# Editing an antibody against a DUF3791 domain-containing protein

The target, a DUF3791 domain-containing protein from Oscillospiraceae: MSRETTEFVIYIINEVANTRGLYPSKVYKVMESTGCISKYLIPFYDVLHSMSSQSVVEDVLEYVTSRGESL

The starting antibody Fv, with heavy (HC) and light (LC) chains each numbered sequentially: VH: QVQLQESGAEVMKPGASVKISCKATGYTSPFLGIEWVKQRPGHGLEWIGEIIIEIGDTYYNEKFKGKATFTADTSSNTAYMQLSSLTSEDSAVYYCARLRRRENYWGQGTTLTVSS VL: DIELTQSPATLSVTPGDSVSLSCRASQSIGSDLHWYQQKSHESPRLLIKYASTLESGIPSRFSGSGSGTDFTLSINSVETEDFGMYFCQQVRRAPFTFGGGTKLEIK

Predicted complex (target, then binder):
């Protein structure tokens, strides 16, 4: 995973955490266990990093909820 | 504007398998999740699961694991649901849908009749 | 799984009456509830999203309220086109379960 993609993943984890008032470690665990990082954020980095952070946060929340978790 | 077009009605014998298609057009998101819903008279609506067409990622309601299998064809933006080992309990209308925060679109429904 | 219980099963009313339909969740879902109308031989139609937000193009006589476990769909002055089935759906987390429905019928 490239430096840019790693930085993007970390950035999005913290944006989700701030939006939901959660610890970043909890957000990371849920995003990792649902496959949101490996199957969504990393493969679609080229598209996602050009979108607004709010839109990406909304997509992340939808992804994790459709996998039976909630943040 | 997203439009979802399902394949036509099916009449099947018990023990067979069937594959229902859902072609998506008019979407603008790079991330197209297609969900599947079963409706039987007297049993309401049941969420079966989801496939993300672009990557083939799937999630199933535990009740439907072993019964439903999702696949997709990215080049035609088409999702598929295969139902296996059909019984009369599988007779229903099956919808594909896009049920997201900002989007709520339903296919026209595919009627499946399983009769001996 | 999060279960949704709708009541009553059937409401018989005269056009012009005002009615309320109930949906109760087995655990708190915050405001993560949608309401649908379904007429015979049609796909469901979204009326209310996230408990209280009216979907674009839906008449203002429809409204939704509630949070947590108890939710209400209200119809002020029922019109003849409103008869049919009404379903709630929780959108908190998969599986995204539906209520059993309430049939609104003419008295």
């Amino acid at each position: 995973m490239s430096r840019e993609t790693t930085e993007f993943v970390i950035y999005i984890i913290n944006e989700v955490a701030n939006t939901r008032g959660l610890y970043p470690s909890k957000v990371y665990k849920v995003m990792e266990s649902t496959g949101c990082i490996s199957k969504y954020l990393i493969p679609f980095y080229d598209v996602l990093h050009s979108m607004s952070s709010q839109s990406v946060v909304e997509d992340v929340l939808e992804y994790v909820t459709s996998r039976g978790e909630s943040l | 504007q997203v439009q979802l077009q399902e394949s036509g009605a099916e009449v099947m014998k018990p023990g067979a398998s069937v594959k229902i298609s859902c072609k998506a057009t008019g979407y603008t998101s790079p991330f197209l999740g297609i969900e599947w819903v079963k409706q039987r008279p007297g049993h309401g609506l049941e969420w079966i699961g989801e496939i993300i067409i672009e990557i083939g990622d799937t999630y199933y309601n535990e009740k439907f694991k072993g019964k439903a299998t999702f696949t997709a064809d990215t080049s035609s933006n088409t999702a598929y649901m295969q139902l296996s080992s059909l019984t009369s309990e599988d007779s229903a209308v099956y919808y594909c849908a896009r049920l997201r925060r900002r989007e709520n679109y339903w296919g026209q429904g595919t009627t499946l009749t399983v009769s001996s | 799984d999060i279960e949704l219980t709708q009541s009553p099963a059937t409401l018989s009313v005269t056009p012009g009456d005002s009615v309320s339909l109930s949906c109760r969740a087995s655990q708190s879902i915050g405001s993560d509830l949608h309401w649908y109308q379904q007429k015979s031989h049609e796909s469901p139609r979204l009326l209310i999203k996230y408990a209280s937000t009216l979907e674009s193009g839906i008449p203002s006589r429809f409204s939704g309220s509630g949070s947590g476990t108890d939710f209400t769909l209200s119809i002020n002055s029922v019109e003849t086109e409103d008869f049919g089935m009404y379903f709630c759906q929780q959108v908190r987390r998969a599986p995204f379960t539906f209520g059993g429905g309430t049939k609104l019928e003419i008295k």

All structures and outcomes here are computed predictions, judged at the binding interface, and none is a measurement.

## HC F31M, I55L, Y59E and R100S

HC F31 rests on the target's Y40, HC I55 on its K39 and F44, and HC Y59 on its S66 and R67, while HC R100 forms a salt bridge with its E62. What happens when all four change?

The design scores about level with the start, which is kept. HC M31 finds no steady partner, HC L55 keeps only target F44, HC E59 keeps only target R67, and HC S100 touches target E62 without pairing charges. The contacts do not explain why these losses cost so little.

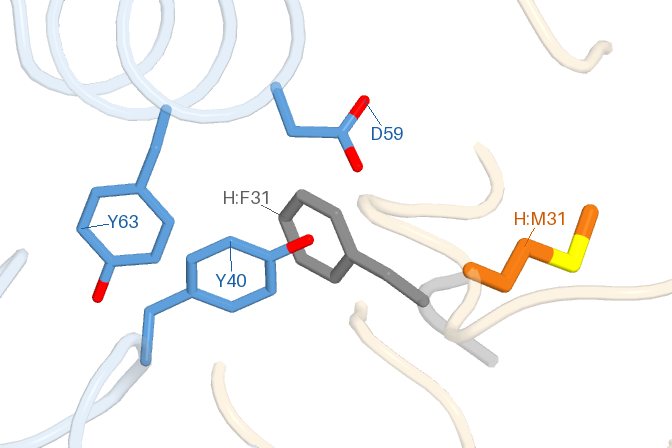
HC F31M near target Y40, D59 and Y63, with the old side chain gray, the new one orange and the target's residues blue. The close-ups each come from a single predicted structure, whose polar contacts are dashed; the discussion ignores those that don't recur across predictions.

## HC I52L, R100K and R101H, with LC R92Y

HC I52 packs against target Y63, HC R100 and R101 both hold target E62, and LC R92 sits near the like charge of target R20. How does a less positive binder fare?

Predicted binding is essentially unchanged, so the start stays. HC L52 retains the packing, HC K100 hydrogen-bonds to target S66, HC H101 to target E58 and E62, and LC Y92 to target S70. These bonds may simply offset the salt bridge lost at HC 100.

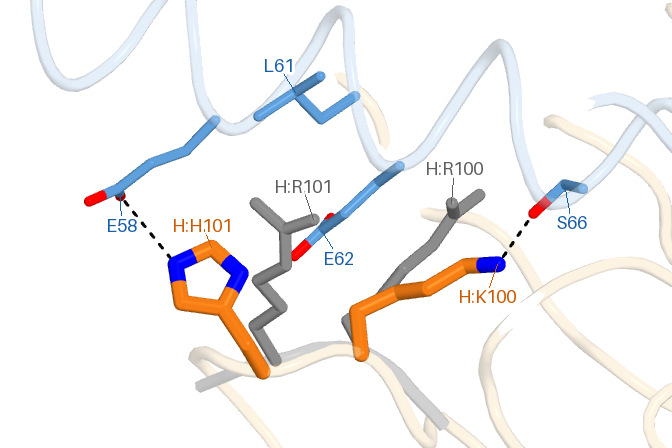
HC R101H and R100K beside target E58, L61, E62 and S66.

## HC T58W and R101A, with LC R92Q and F96D

HC T58 grazes target R67, HC R101 bonds through its backbone to target E62, LC R92 lies near target R20, and LC F96 covers target T65 and S66. What do these replacements do?

They are predicted to impair binding severely and are dropped. HC A101 keeps the backbone bond and LC Q92 gains one to target T65, but HC W58 has no lasting contact and LC D96 only brushes T65. Trading a packed ring for a small charged group is a plausible cause.

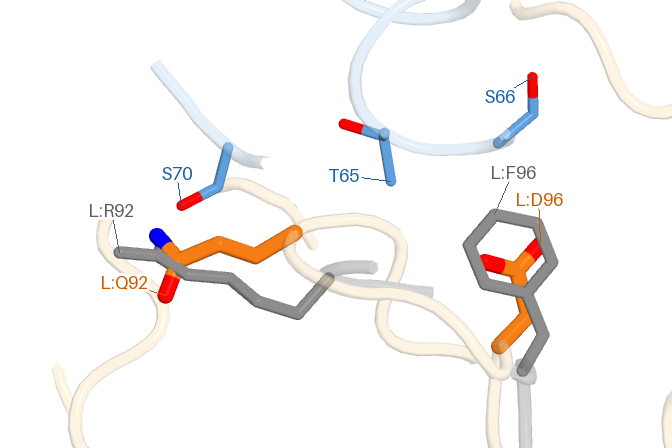
LC R92Q and F96D with target T65, S66 and S70.

## HC L32N and L99R

Neither HC L32, in CDR-H1, nor HC L99, in CDR-H3, touches the target steadily. Can editing them matter?

This design is expected to be a stronger binder and becomes the best design so far. The new residues make no steady contact either, but HC R101 gains a salt bridge to target D59, while HC R100 nears the like charge of target R67. The benefit may be indirect, through loop shape or extra positive charge near an acidic helix.

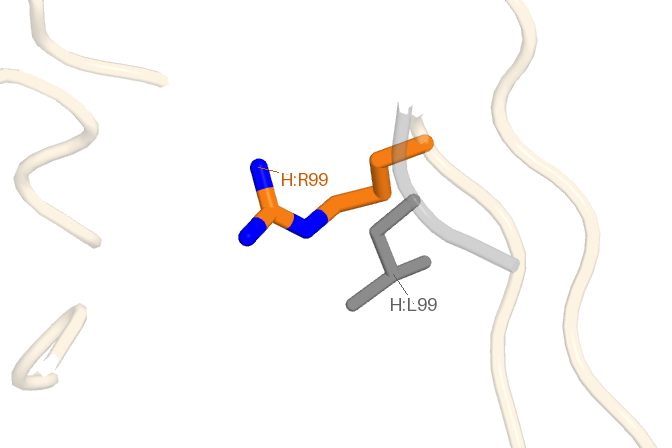
HC L99R, with no target residue close enough to draw.

## HC F31W and Y59H

HC F31 now lies against target Y40, F44, V47 and L48, and HC Y59 against target S66 and R67. Would different rings suit these places?

The design scores below the best design so far and is set aside. Both rings keep their packing partners, and hydrogen bonds are added from HC W31 to target Y40 and from HC H59 to the backbone of target S66. The contacts leave the decline unexplained, a reminder that extra bonds guarantee nothing.

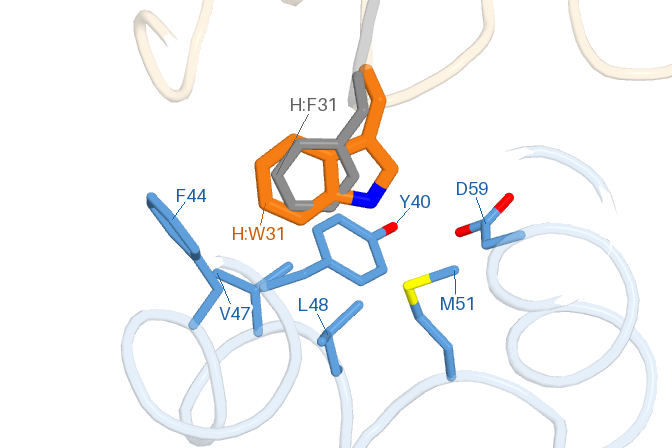
HC F31W among target Y40, F44, V47, L48, M51 and D59.

## HC P30I and LC F96N

HC P30 only skims target M51, while LC F96 sits on target T65 and S66. What follows from isoleucine at the first and asparagine at the second?

A much weaker binder is expected, and both edits are discarded. The antibody cannot be placed reliably on the target, so its contacts are unknown. Losing the LC F96 ring is again a suspect, though removing proline could also loosen CDR-H1.

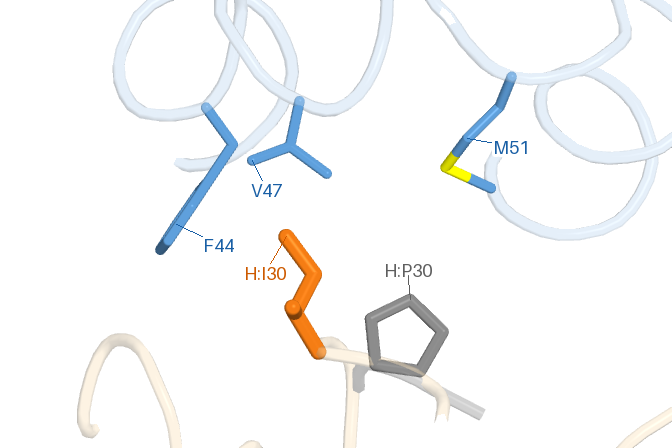
HC P30I near target F44, V47 and M51.

## HC D57E and LC F96T

HC D57 forms salt bridges with target K39 and R67 and a hydrogen bond with target Y63. What if it grows by one carbon while threonine replaces LC F96 over target T65 and S66?

The design scores far below the best design so far, which stays. HC E57 keeps all those partners, whereas LC T96 hardly reaches target T65. That points toward the missing ring, although the longer acid may also fit less comfortably.

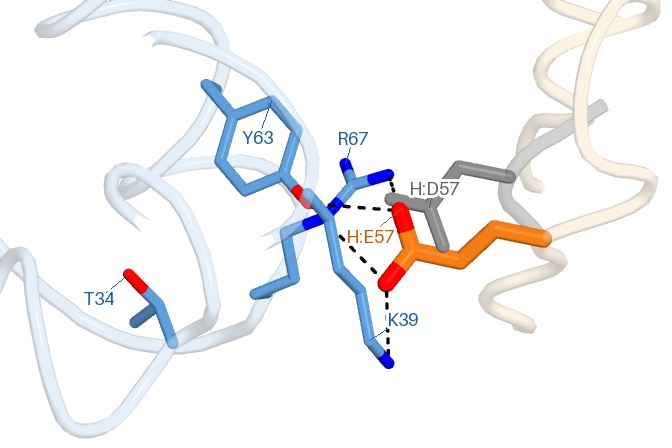
HC D57E with target T34, K39, Y63 and R67.

## HC D57Y and R100N

HC D57 pairs with target K39 and R67, and HC R100 pairs with target E62 while lying near R67. Can neutral polar side chains stand in for both?

The pair is predicted to impair binding greatly and is not kept. No trustworthy bound arrangement emerges. Since earlier designs tolerated serine or lysine at HC 100, putting a bulky ring in place of the acid at HC 57 seems the likelier cause.

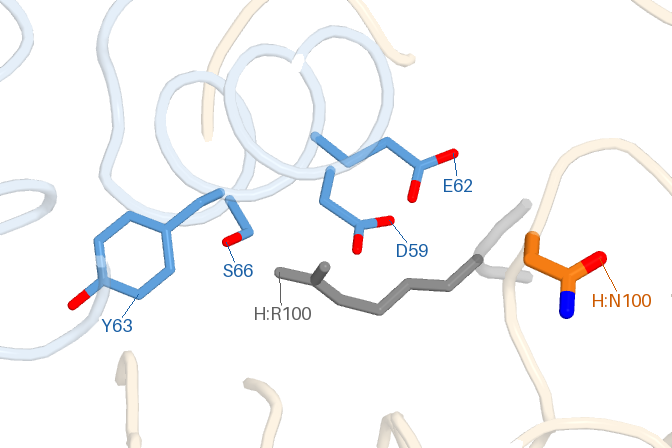
HC R100N, overlaid on the earlier design's pose, with target D59, E62, Y63 and S66.

## HC E50Y and I52V

In CDR-H2, HC E50 bonds to target S66 and pairs with target R67, while HC I52 leans on target Y63. How does enlarging one and shrinking the other work out?

This is expected to be a far weaker binder, so neither edit carries forward. HC Y50 bonds to target E62 and packs against S66, but the salt bridge is gone. HC V52 leaves target Y63 and just grazes R67. Both changes probably loosen the hold on this helix.

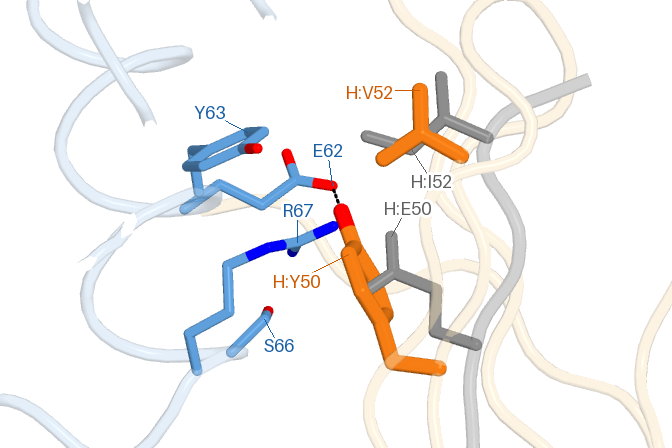
HC E50Y and I52V facing target E62, Y63, S66 and R67.

## HC P30L and D57P

HC P30 has only a light touch on target M51, and HC D57 engages target K39, Y63 and R67. What comes of removing one proline and introducing another?

The score falls far below that of the best design so far, and the edits are dropped. HC L30 gains packing on target V47 and L48, but HC P57 merely brushes target R67. The new hydrophobic contact apparently cannot repay the lost polar network, and proline may also distort CDR-H2.

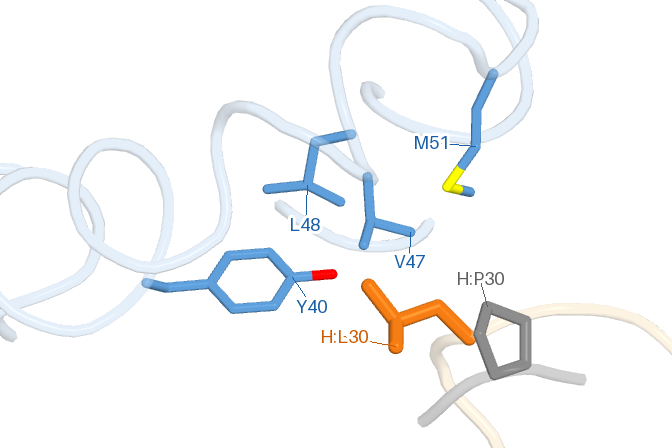
HC P30L beside target Y40, V47, L48 and M51.

## HC F31Y and E54N, with LC E55D and R92L

HC F31 packs on target Y40, F44, V47 and L48, and HC E54 skims F44. LC E55 has no steady partner, and LC R92 grazes target T65, E69 and S70. Where does this combination land?

It is predicted to improve binding and becomes the best design so far. HC Y31 makes a backbone hydrogen bond with target Y40 and packs against Y40, D59, E62 and Y63. HC P30 settles onto target Y40 and F44, and HC S29 bonds to target D59. HC N54 packs on target F44 and LC L92 on target S70, while LC D55 remains out of contact. A better-seated CDR-H1 may explain the gain, but no edit can be credited alone.

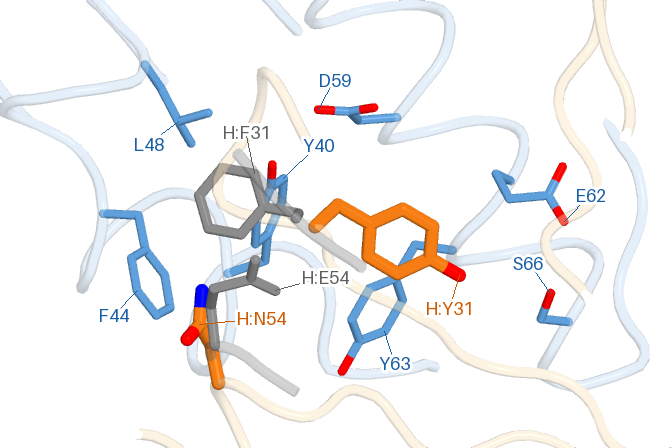
HC F31Y and E54N with target Y40, F44, L48, D59, E62, Y63 and S66.

## HC G56E and LC L92R

HC G56 makes no steady contact, and LC L92 rests on target S70. What does an acid at the first do alongside arginine's return at the second?

The two designs score about the same, and the best design so far stands. HC E56 finds no partner, and LC R92 still packs on target S70 despite the nearby positive charge of target R20. Leucine here was therefore probably not essential to the previous gain.

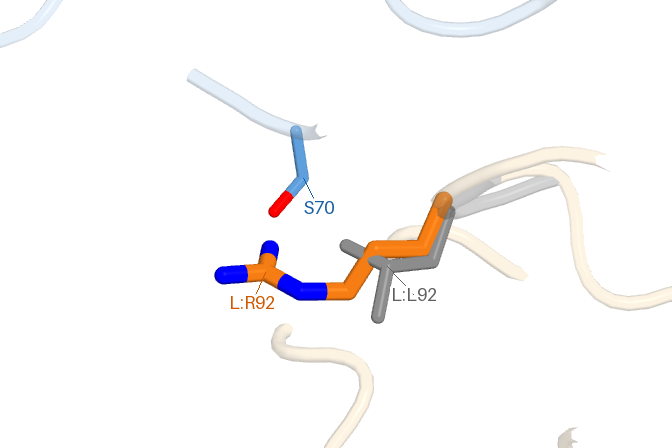
LC L92R next to target S70.

## HC D57E and R101Y, with LC L92T and A94Q

HC D57 holds target K39, Y63 and R67, and HC R101 lies on target E58 near R20. LC L92 touches target S70, while LC A94 packs on target S66 and bonds backbone to backbone with T65. How does the interface take these edits?

Predicted binding is heavily impaired, and the design is discarded. The antibody shifts, and HC Y101 packs on target T19, R20, E58 and L61. HC E57 keeps only target R67, LC T92 makes only glancing contact, and LC Q94 bonds to the backbone of target S66 instead of T65. Glutamine may be too large for that close approach, but the shift makes blame hard to assign.

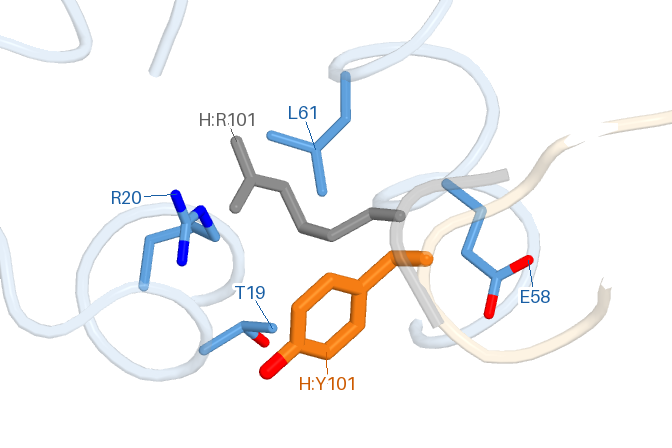
HC R101Y with target T19, R20, E58 and L61, the old binder overlaid on the new pose.

## HC I55P and LC A94P

HC I55 nestles against target K39, Y40 and F44, and LC A94 has its backbone bond to target T65. What does proline do in each place?

The design is expected to be a much weaker binder and is not kept. HC P55 loses steady contact, and the salt bridges from HC E50 to target R67 and HC D57 to target K39 disappear. LC P94 still packs on target S66 but loses the T65 bond, plausibly because proline has no backbone NH to donate.

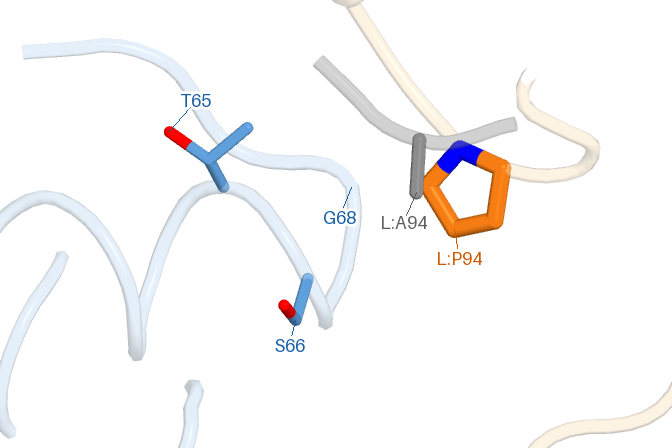
LC A94P beside target T65, S66 and G68.

## HC P30W, Y31K, Y59E and R101Y

HC P30 covers target Y40, F44, V47 and L48, and HC Y31 lies on target Y40, D59, E62 and Y63. HC Y59 rests on target S66 and R67, and HC R101 on target E58. What does this exchange of rings and charges bring?

It scores below the best design so far, which remains. HC W30 extends to target M51, HC K31 pairs with target E62, and HC Y101 bonds to target R20. However, the backbone bond to target Y40 goes, HC E59 leaves target S66, and CDR-H2 lets go of target K39. Those losses may outweigh the gains.

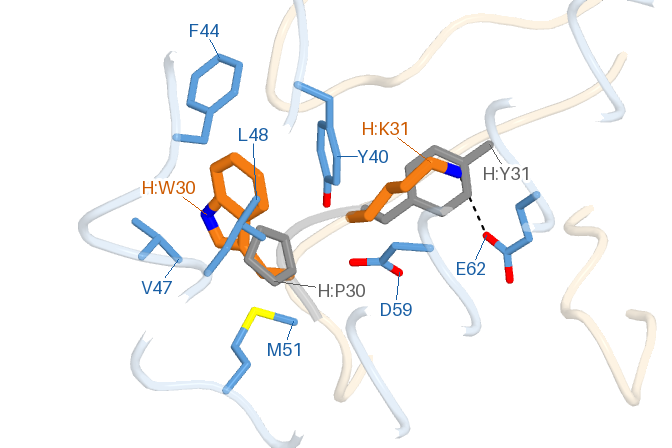
HC P30W and Y31K with target Y40, F44, V47, L48, M51, D59 and E62, the old binder overlaid on the new pose.

## HC Y59L and LC F96Y

HC Y59 packs on target S66 and R67, and LC F96 on target T65 and S66. What happens when one becomes leucine and the other gains a hydroxyl?

A large loss of binding is predicted, so both edits are dropped. LC Y96 bonds to the backbone of target T65, but neither new residue packs on S66, and HC E50 and D57 lose their salt bridges to target R67. Even with a ring retained at LC 96, the fit around S66 seems easily disturbed.

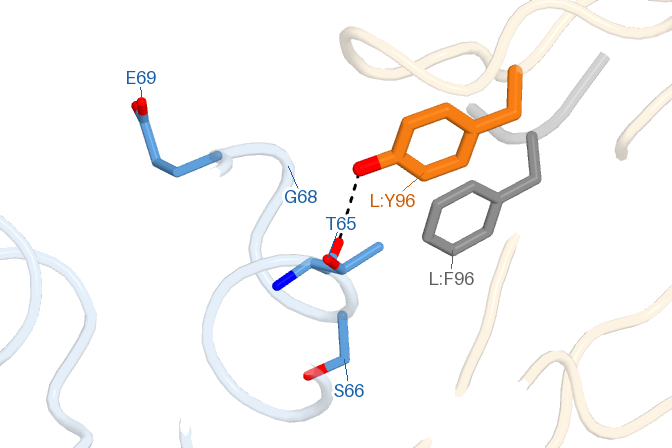
LC F96Y with target T65, S66, G68 and E69.

## HC S29I, Y31H, E50S and R101W

HC S29 touches target M51 and bonds to D59, and HC Y31 bonds to target Y40. HC E50 pairs with target R67 near the like charge of E62, while HC R101 lies on target E58 near R20. What results from replacing them all?

This design scores far below the best design so far and is set aside. HC W101 packs on target R20, E58 and L61, and HC S50 bonds to the backbone of target S66. But HC I29 and H31 lose their predecessors' hydrogen bonds, and neither HC S50 nor HC D57 pairs with target R67. Relieving like charges probably cannot compensate for this.

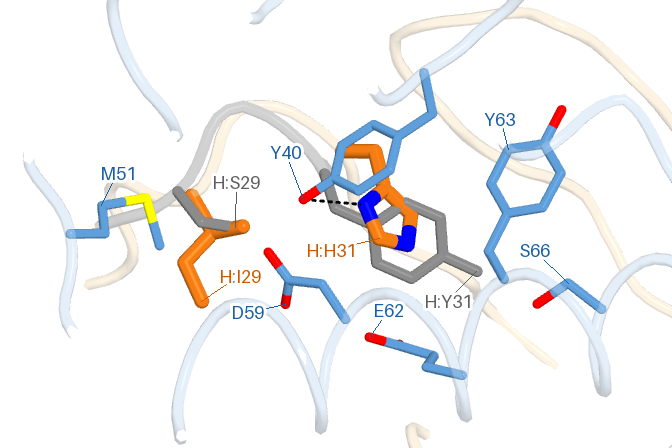
HC Y31H and S29I near target Y40, M51, D59, E62, Y63 and S66.

## What this target wants from a binder

The best design overall carries HC F31Y, L32N, E54N and L99R with LC E55D and R92L. It has a confidently modelled interface and is expected to be a much stronger binder than the start.

Its sequence: VH: QVQLQESGAEVMKPGASVKISCKATGYTSPYNGIEWVKQRPGHGLEWIGEIIINIGDTYYNEKFKGKATFTADTSSNTAYMQLSSLTSEDSAVYYCARRRRRENYWGQGTTLTVSS VL: DIELTQSPATLSVTPGDSVSLSCRASQSIGSDLHWYQQKSHESPRLLIKYASTLDSGIPSRFSGSGSGTDFTLSINSVETEDFGMYFCQQVLRAPFTFGGGTKLEIK

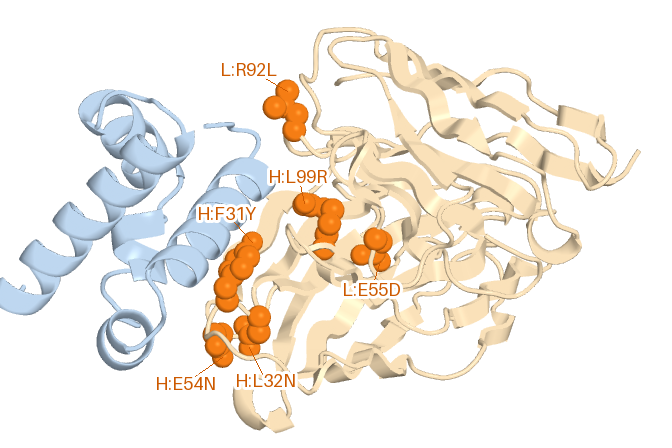
The final complex, with the target pale blue, the binder pale orange and side chains that differ from the start as orange spheres.

The predictions favor acids at HC 50 and 57 facing target R67, with aspartate at HC 57 also reaching K39 and Y63. Around target T65 and S66, they favor phenylalanine at LC 96, a small alanine with a free backbone NH at LC 94, and tyrosine at HC 59. Every design that altered HC E50, HC D57, LC A94 or LC F96 scored far lower, though always with other edits present.

The hydrophobic patch around target Y40 and F44 suits HC P30, Y31 and I55, with HC I52 against target Y63 and HC S29 bonding to target D59. The acidic target residues E58, D59 and E62 suit an arginine-rich CDR-H3, where HC R99, R100 and R102 form the final salt bridges. HC 100, HC 101 and LC 92 tolerate some substitutions.

The predictions argue against new prolines in the contacting loops, and against giving up the R67 salt bridges or the packing on S66 for extra contacts elsewhere.